Client: The target is a CoA-binding protein from the FCB group: MEIQQAITTFLSAPAFAVAGASKNRSKYGNKILRCYLQNGRTAFPINPGCSDVEGHKCYTSISALPEPIESLSIITSPDVTARVVEEAIKSCVRNIWMQPGATHAGAIQRAEDAGLNVISGGPCVLVVLGYQEEA

The starting binder is: SKIEEIKKLRKKFKSPPYYWYFIYYLKEIRDELLKNGVKSKEDKELLKFIEKNLKILDKKWKKFEKEMAKKLKEDAAYWNGGGGDDDDDN

The predicted pose of the binder on its target:
Amino acid sequence: MEIQQAITTFLSAPAFAVAGASKNRSKYGNKILRCYLQNGRTAFPINPGCSDVEGHKCYTSISALPEPIESLSIITSPDVTARVVEEAIKSCVRNIWMQPGATHAGAIQRAEDAGLNVISGGPCVLVVLGYQEEA
Amino acid sequence: SKIEEIKKLRKKFKSPPYYWYFIYYLKEIRDELLKNGVKSKEDKELLKFIEKNLKILDKKWKKFEKEMAKKLKEDAAYWNGGGGDDDDDN
């Protein structure tokens, strides 16, 4: 029950950001961005190592995004996740979705203490939105 | 039957990201079954089937999550400015 409410709240946002986006189509950071796009959702890739992902400008950080973003997908190593979450707490982000393998226990606690909606521990946006590789 | 329904869904959704969802789905059925009481032979067979599948899925999920964390650590160079991905980018 509570996890489904958290997902519904996350997906109600008008736009999304993907921290850990990748130009490499075999990696989940790319698939997650494409998943949002094939489902008609506005999504901004964040990766300081890239200028462009799937034809979309790639941003260096949450603060560099072109508009306030309330829902942030995270697909980064656990240590990077902790840094991204500290930035998110200082921003307009209210909802965080840590993909499988991208979780950090300290970051979860920090985000929850700051009042953010946190999805972690299993849920995958590719499953929820029905990602299709050949779309 | 419920067992056949579960088998049909399992066949349809085989990729590793679905393991957590099948665990969640099976736990919901098990909890409802236990709440209502395990009385009939059919209930006992369903419970046994569910618990066997949960054991298998928990193991597969933990392996998948560990493999994902490992891959993300190998890719961390993006964030540190140390270079791109491995040279097999497509």

Consultant: All structures and binding changes here come from computational predictions rather than measurements.

Client: The first mutant changes Leu72 to Ile, Lys73 to Asn and Asp85 to Ala. Binder Leu72 rests against target Ile75, Thr76, Ser77, Gly101 and Ala102, Lys73 grazes target Ser77, and Asp85 forms a salt bridge with target Lys27. What happens to predicted affinity?

Consultant: Predicted affinity falls, so the starting binder remains the template. No reliable binding arrangement emerges. The lost salt bridge or isoleucine's different branching could be responsible.

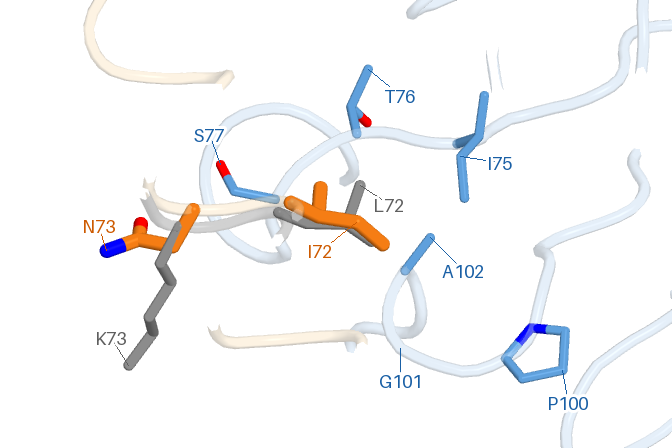
Leu72 to Ile and Lys73 to Asn near target Ile75, Thr76 and Ser77, with old side chains gray, new ones orange and target residues blue. Each close-up shows one of several predicted models, with close polar atoms joined by dashes; some don't hold up in repeat predictions, and the text doesn't count them.

Client: Take Tyr21 to Phe, Ala69 to Gln and Lys73 to Ile. In helix 2, Tyr21 contacts target Pro123, Val127 and Val128 and hydrogen-bonds to the Cys124 backbone. In helix 3, Ala69 meets target Gly101 and Lys73 grazes Ser77. Is modelled binding up, down or flat?

Consultant: Up, by prediction, and this becomes the template. Phe21 keeps the nonpolar contacts without the hydrogen bond, Gln69 additionally reaches target Pro78, and Ile73 brushes target Ser77 and Pro78. Covering that proline may help, though no mutation can be credited alone.

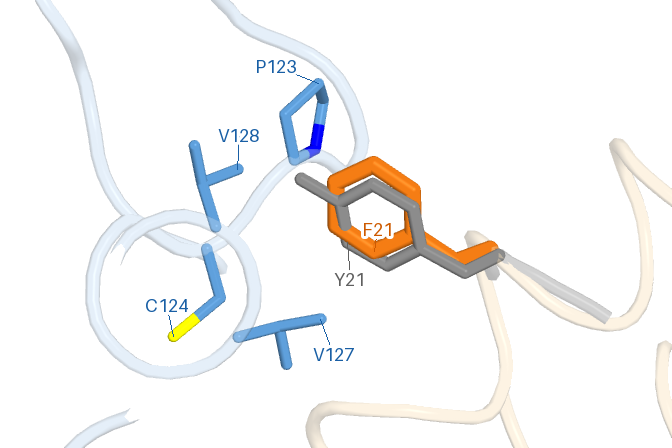
Tyr21 to Phe beside target Pro123, Cys124, Val127 and Val128.

Client: Next come Pro17 to Glu and Lys55 to Pro. Pro17, in helix 2, touches target Cys124, while Lys55, in helix 3, has no lasting contact. Is this mutant expected to hold on as well as before?

Consultant: Yes, and even better in the prediction, so both mutations carry forward. Glu17 keeps target Cys124, adds Val127 and hydrogen-bonds to Tyr28, which binder Phe64 now also touches. A longer side chain at 17 plausibly covers more surface, but Pro55 could contribute indirectly.

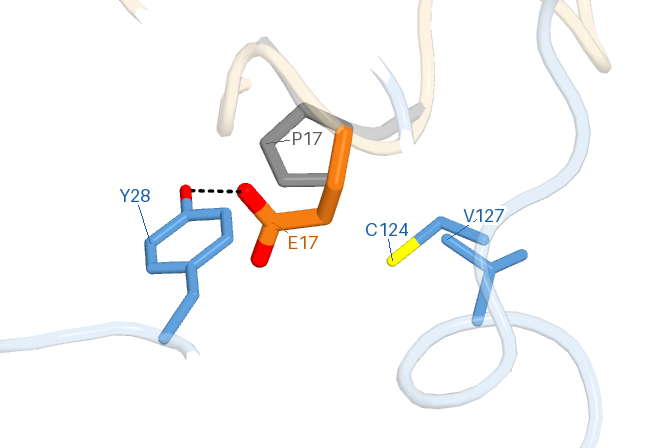
Pro17 to Glu with target Tyr28, Cys124 and Val127.

Client: Consider Leu72 to Ile with Asn80 to Ser. Leu72 occupies the target patch around Ile75 and Gly101, and Asn80 hydrogen-bonds to target Arg83. Can the pair be regarded as beneficial?

Consultant: No, it is predicted to be detrimental. Ile72 reaches the same target residues, but Ser80 loses the hydrogen bond, and binder Phe64 leaves target Tyr28 and Pro100. Isoleucine branches close to the backbone and may suit this helical site less well, though the two mutations cannot be separated.

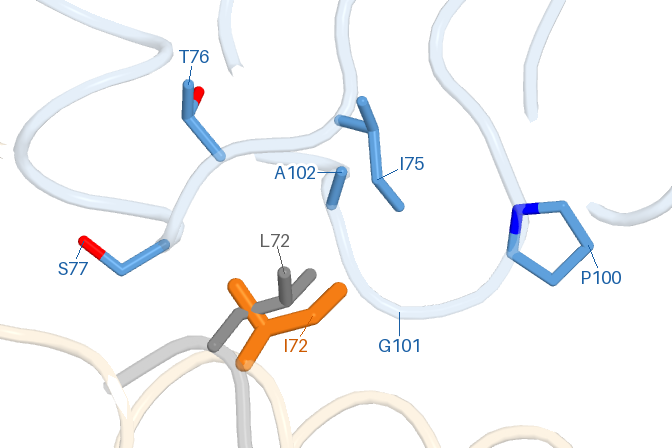
Leu72 to Ile against target Ile75, Thr76, Ser77 and Gly101.

Client: Now Phe64 to Leu, Leu72 to Pro and Ala76 to Gln, all in helix 3. Phe64 lies against target Tyr28 and Pro100, Leu72 fills its patch, and Ala76 skims target Ser77 and Val80. Would these be expected to raise or lower binding relative to the template?

Consultant: Lower it, most likely, and the predicted drop is large. The mutant has no dependable placement. Proline lacks the backbone hydrogen a helix needs, so it may distort this contact segment.

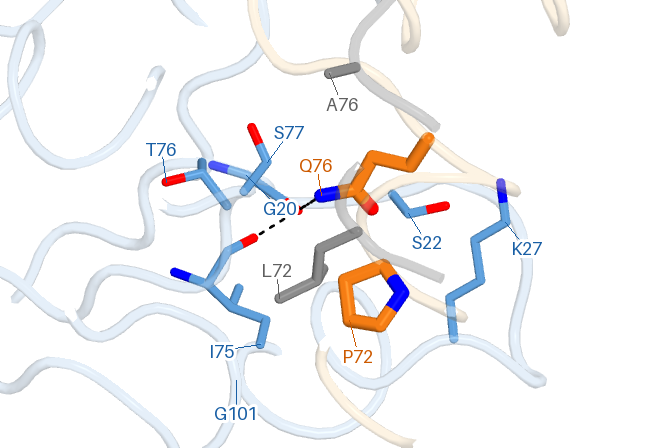
Leu72 to Pro and Ala76 to Gln near target Lys27, Ile75, Thr76 and Ser77.

Client: Are Tyr18 to Met, Trp20 to Gln and Phe64 to Ile predicted to make a better or a worse binder? Tyr18 touches target Val127. Trp20 covers target Gly122 and Pro123 and hydrogen-bonds to the Gly121 backbone, while Phe64 meets target Tyr28 and Pro100.

Consultant: A much worse binder is predicted, with no convincing docked structure. Three aromatic side chains disappear together, and their broad faces probably suit this glycine- and proline-rich surface.

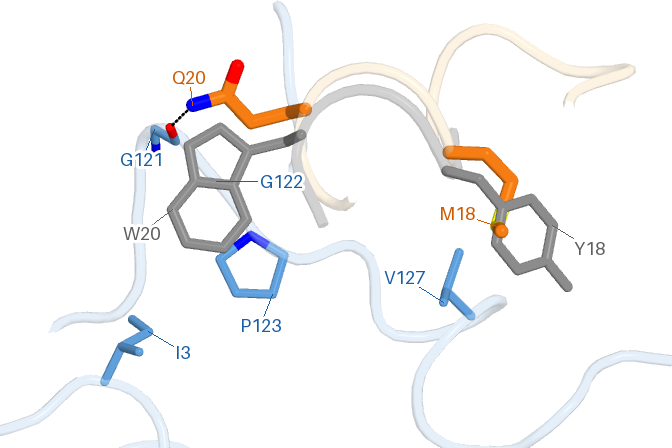
Trp20 to Gln and Tyr18 to Met by target Gly121, Gly122, Pro123 and Val127.

Client: What happens to computed affinity with Glu17 to Ser and Leu72 to Lys? Glu17 engages target Tyr28, Cys124 and Val127, and Leu72 sits between the target loops carrying Ile75 and Gly101.

Consultant: Computed affinity falls sharply. The new contacts are too uncertain to describe. Burying a charge in leucine's place is probably costly, and serine offers less reach at 17.

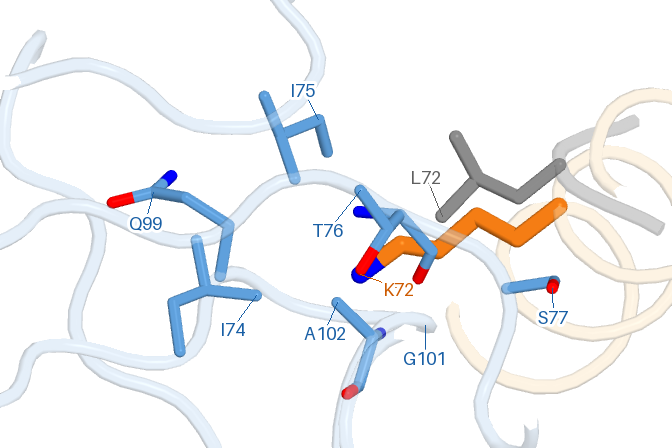
Leu72 to Lys, overlaid on the template's pose, near target Ile75, Thr76, Gln99 and Ala102.

Client: Another mutant combines Glu17 to Leu, Tyr78 to Leu, Asn80 to Tyr and Asp87 to Asn. Glu17 and Asn80 hydrogen-bond to target Tyr28 and Arg83 respectively, Tyr78 brushes target Asn47 and Gly49, and Asp87, in the tail, touches target Lys23. Up, down or flat?

Consultant: Flat, as modelled, so the template stays. Leu17 rests on target Tyr28 and Cys124, the other three lose contact, and binder Phe64 leaves target Tyr28 and Pro100. Those hydrogen bonds appear dispensable, unless leucine's packing compensates.

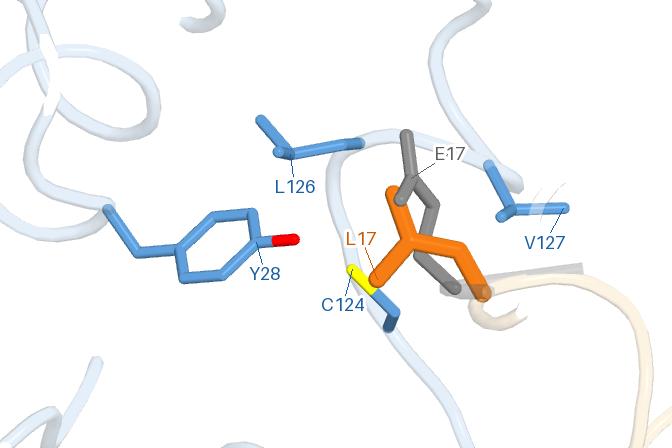
Glu17 to Leu beside target Tyr28, Cys124, Leu126 and Val127.

Client: Try Tyr18 to Trp, Leu72 to Tyr, Asp75 to Tyr and Asp86 to Tyr. Tyr18 meets target Val127, Leu72 fills its patch, Asp75 pairs with target Lys27, and Asp86 hydrogen-bonds to target Ser22. Does the modelled binder still hold on as well?

Consultant: No, it is expected to hold on far less well, and no trustworthy complex emerges. Every replacement is bulkier, so crowding is plausible, and Tyr75 cannot form the salt bridge.

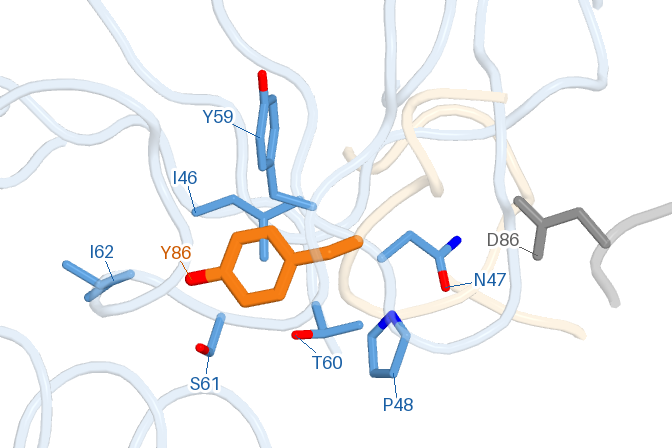
Asp86 to Tyr, overlaid on the template's pose, near target Ile46, Asn47, Pro48 and Tyr59.

Client: Are Glu17 to Asp and Phe21 to Ile beneficial? Glu17 contacts target Tyr28, Cys124 and Val127, while Phe21 spans target Pro123, Val127 and Val128.

Consultant: No, they are predicted to be inconsequential and are not kept. Asp17 retains only target Tyr28, hydrogen bond included, and Ile21 only target Val127. Binder Phe64 again loses its partners. This part of the interface apparently tolerates smaller side chains.

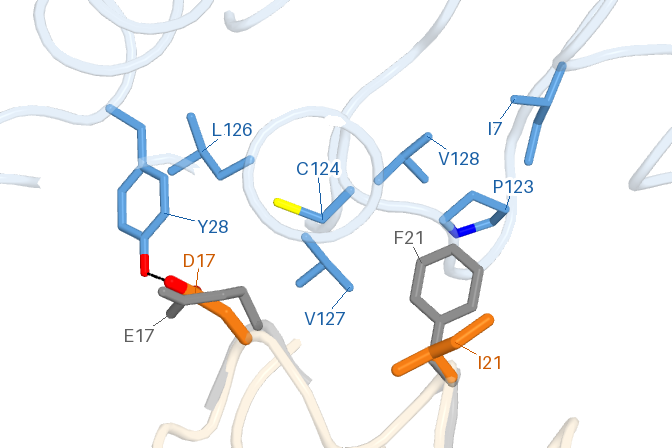
Glu17 to Asp and Phe21 to Ile with target Tyr28, Pro123, Cys124 and Val127.

Client: Would Tyr18 to Phe, Trp20 to Gln, Phe64 to Leu and Ala76 to Leu be expected to raise or lower binding? Tyr18 touches target Val127, Trp20 lies along target Gly121 through Pro123, Phe64 meets target Tyr28 and Pro100, and Ala76 grazes target Ser77 and Val80.

Consultant: Lower it greatly, by prediction, leaving no credible placement. Both mutants carrying Gln20 fare badly, suggesting the tryptophan matters, but both also alter positions 18 and 64.

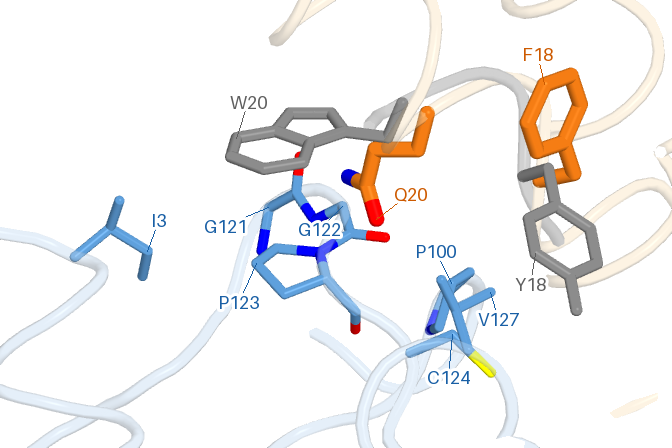
Trp20 to Gln and Tyr18 to Phe, overlaid on the template's pose, near target Gly121, Gly122, Pro123 and Val127.

Client: How about Tyr24 to Met, Glu65 to Leu, Gln69 to Ile and Leu72 to Gln? Tyr24 touches target Ile3, Glu65 skims target Pro100, Gly101 and Thr103, Gln69 meets target Pro78 and Gly101, and Leu72 occupies its usual patch. Better or worse?

Consultant: A worse binder is predicted. Gln72 keeps only target Thr76 and Ser77, and Met24 disengages. Leu65 settles on target Pro100 as binder Phe64 leaves it, and Ile69 preserves its partners. Poorer filling by a polar residue at 72 is one likely contributor.

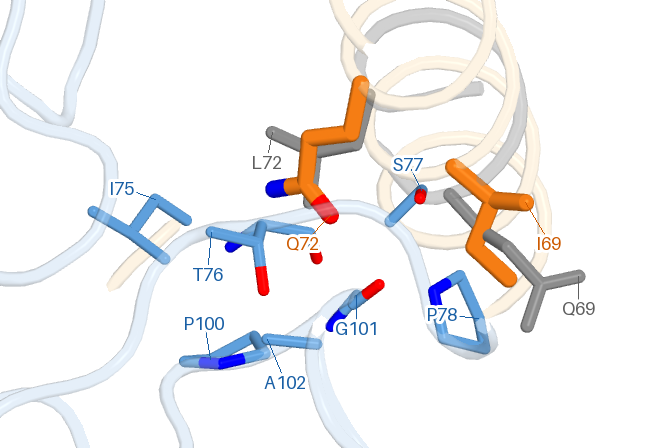
Leu72 to Gln and Gln69 to Ile near target Thr76, Ser77, Pro78 and Gly101.

Client: Take Arg10 to Met, Phe21 to Leu, Ile73 to Glu and Gly84 to Ser. Phe21 covers target Pro123, Val127 and Val128, and Ile73 brushes target Ser77 and Pro78. Arg10, in helix 1, and Gly84, in the tail, lack lasting contacts. What happens to predicted affinity?

Consultant: Predicted affinity rises, and all four enter the template. Glu73 rests against target Ser77, Ser84 grazes target Gly49, and binder Glu17 adds packing against target Tyr28. Leu21 keeps only target Val127, and Met10 stays off the interface. These modest changes do not clearly explain the gain.

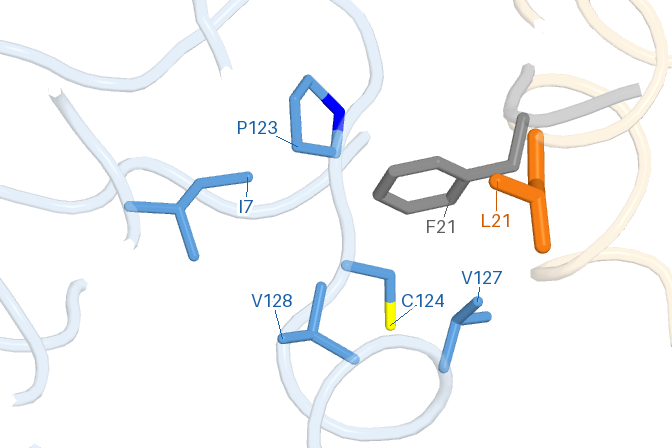
Phe21 to Leu beside target Pro123, Val127 and Val128.

Client: Now Glu65 to Asn and Trp79 to Ala. Glu65 skims the target loop around Gly101, while Trp79 nestles among target Ala19, Gly20, Ile46, Asn47, Pro48, Thr76, Val80 and Val84. Up, down or flat?

Consultant: Flat, as computed, so neither is kept. Asn65 hydrogen-bonds to the target Gly101 backbone, and Ala79's backbone replaces Asn80 as the partner of target Arg83. The binder shifts, bringing its Tyr78 onto target Gly20, Pro48 and Thr76. That ring may stand in for the missing tryptophan.

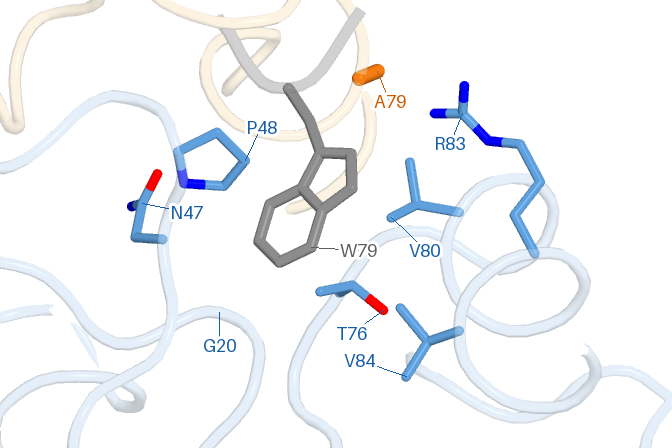
Trp79 to Ala among target Gly20, Pro48, Thr76, Val80 and Arg83.

Client: Consider Gly83 to Lys and Asp87 to Leu. Gly83 brushes target Gly49, while Asp87 hydrogen-bonds to target Ser22 and Asn24 and touches Lys27. Is this mutant expected to hold on as well?

Consultant: Yes, about as well in the prediction, and the template stays. Lys83 has no lasting partner, Leu87 meets target Gly49, and binder Asp86 takes over target Ser22. The tail seems flexible enough for neighboring aspartates to substitute.

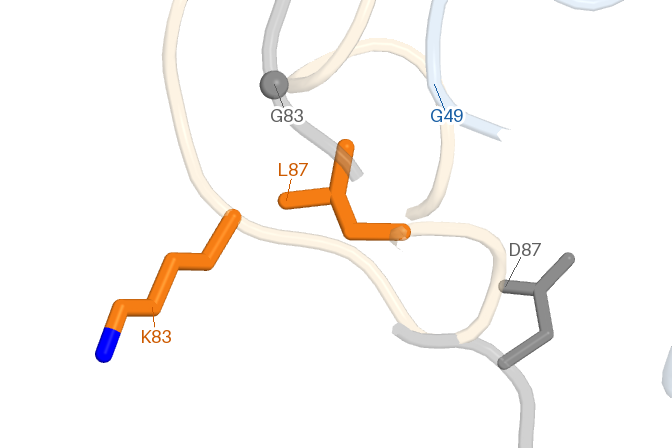
Asp87 to Leu and Gly83 to Lys near target Gly49, with the template overlaid on the new pose.

Client: Are Glu65 to Ile, Glu73 to Asn, Asp75 to Glu and Asn80 to Ile beneficial? Glu65 skims the target's Gly101 loop, Glu73 meets target Ser77, Asp75 pairs with target Lys27, and Asn80 hydrogen-bonds to target Arg83.

Consultant: No, they are predicted to be inconsequential and are left out. Ile65 lies against target Pro100 and Gly101, and Glu75 preserves the salt bridge. Asn73 makes only glancing contact, Ile80 disengages, and binder Phe64 and Gln69 lose target Pro100 and Pro78 respectively. Gains and losses may cancel.

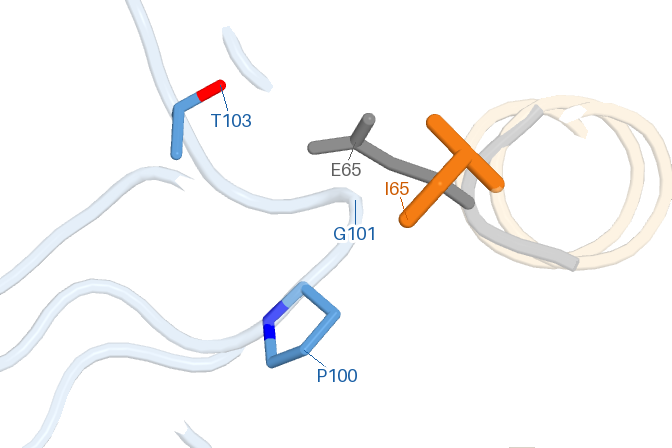
Glu65 to Ile beside target Pro100, Gly101 and Thr103.

Client: Would Leu72 to Glu, Gly82 to Gln and Ser84 to Pro be expected to raise or lower binding? Leu72 fills its patch, Gly82 has no regular partner, and Ser84 grazes target Gly49.

Consultant: Lower it, by prediction. Glu72 forms a salt bridge with target Lys27 but leaves Gly101 and Ala102, and neither new tail residue engages. The charge pairing probably cannot repay the lost nonpolar fit.

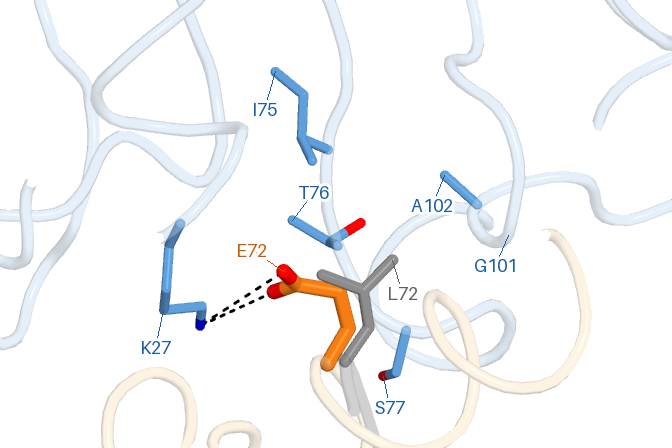
Leu72 to Glu with target Lys27, Ile75, Thr76 and Ser77.

Client: Which design comes out best overall?

Consultant: The current template, predicted to bind far better than the start. It carries Arg10 to Met, Pro17 to Glu, Tyr21 to Leu, Lys55 to Pro, Ala69 to Gln, Lys73 to Glu and Gly84 to Ser.

Its sequence is: SKIEEIKKLMKKFKSPEYYWLFIYYLKEIRDELLKNGVKSKEDKELLKFIEKNLPILDKKWKKFEKEMQKKLEEDAAYWNGGGSDDDDDN

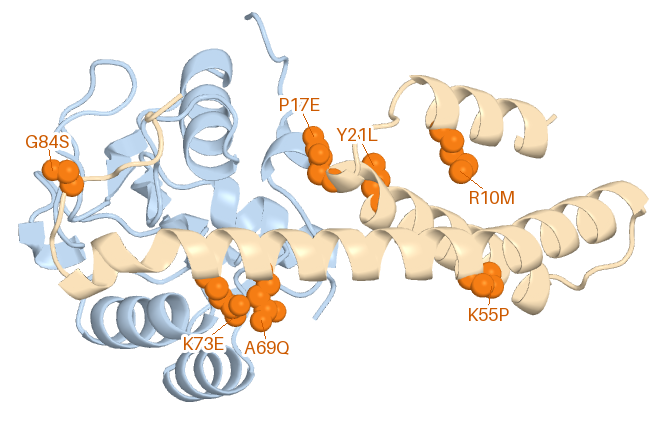
The final complex, with the target pale blue, the binder pale orange and side chains that differ from the start as orange spheres.

Client: What does this target want from a binder?

Consultant: The predictions favor leucine at binder position 72, between the target's Ile75 and Gly101 loops. Every mutant replacing it fares worse, although each carries other mutations. They also favor keeping the aromatic set of Tyr18, Trp20 and Phe64, a ring from 79 or possibly 78 near target Pro48, and an acidic residue at 75 facing target Lys27.

Glu17 against target Tyr28 and Gln69 over target Pro78 accompany predicted gains, though neither is isolated. Position 17 also accepts aspartate or leucine, 21 takes several nonpolar side chains, and 65, 80 and much of the tail appear forgiving. The predictions argue against removing those aromatics together, and against charged, polar, bulky, beta-branched or helix-breaking residues at 72.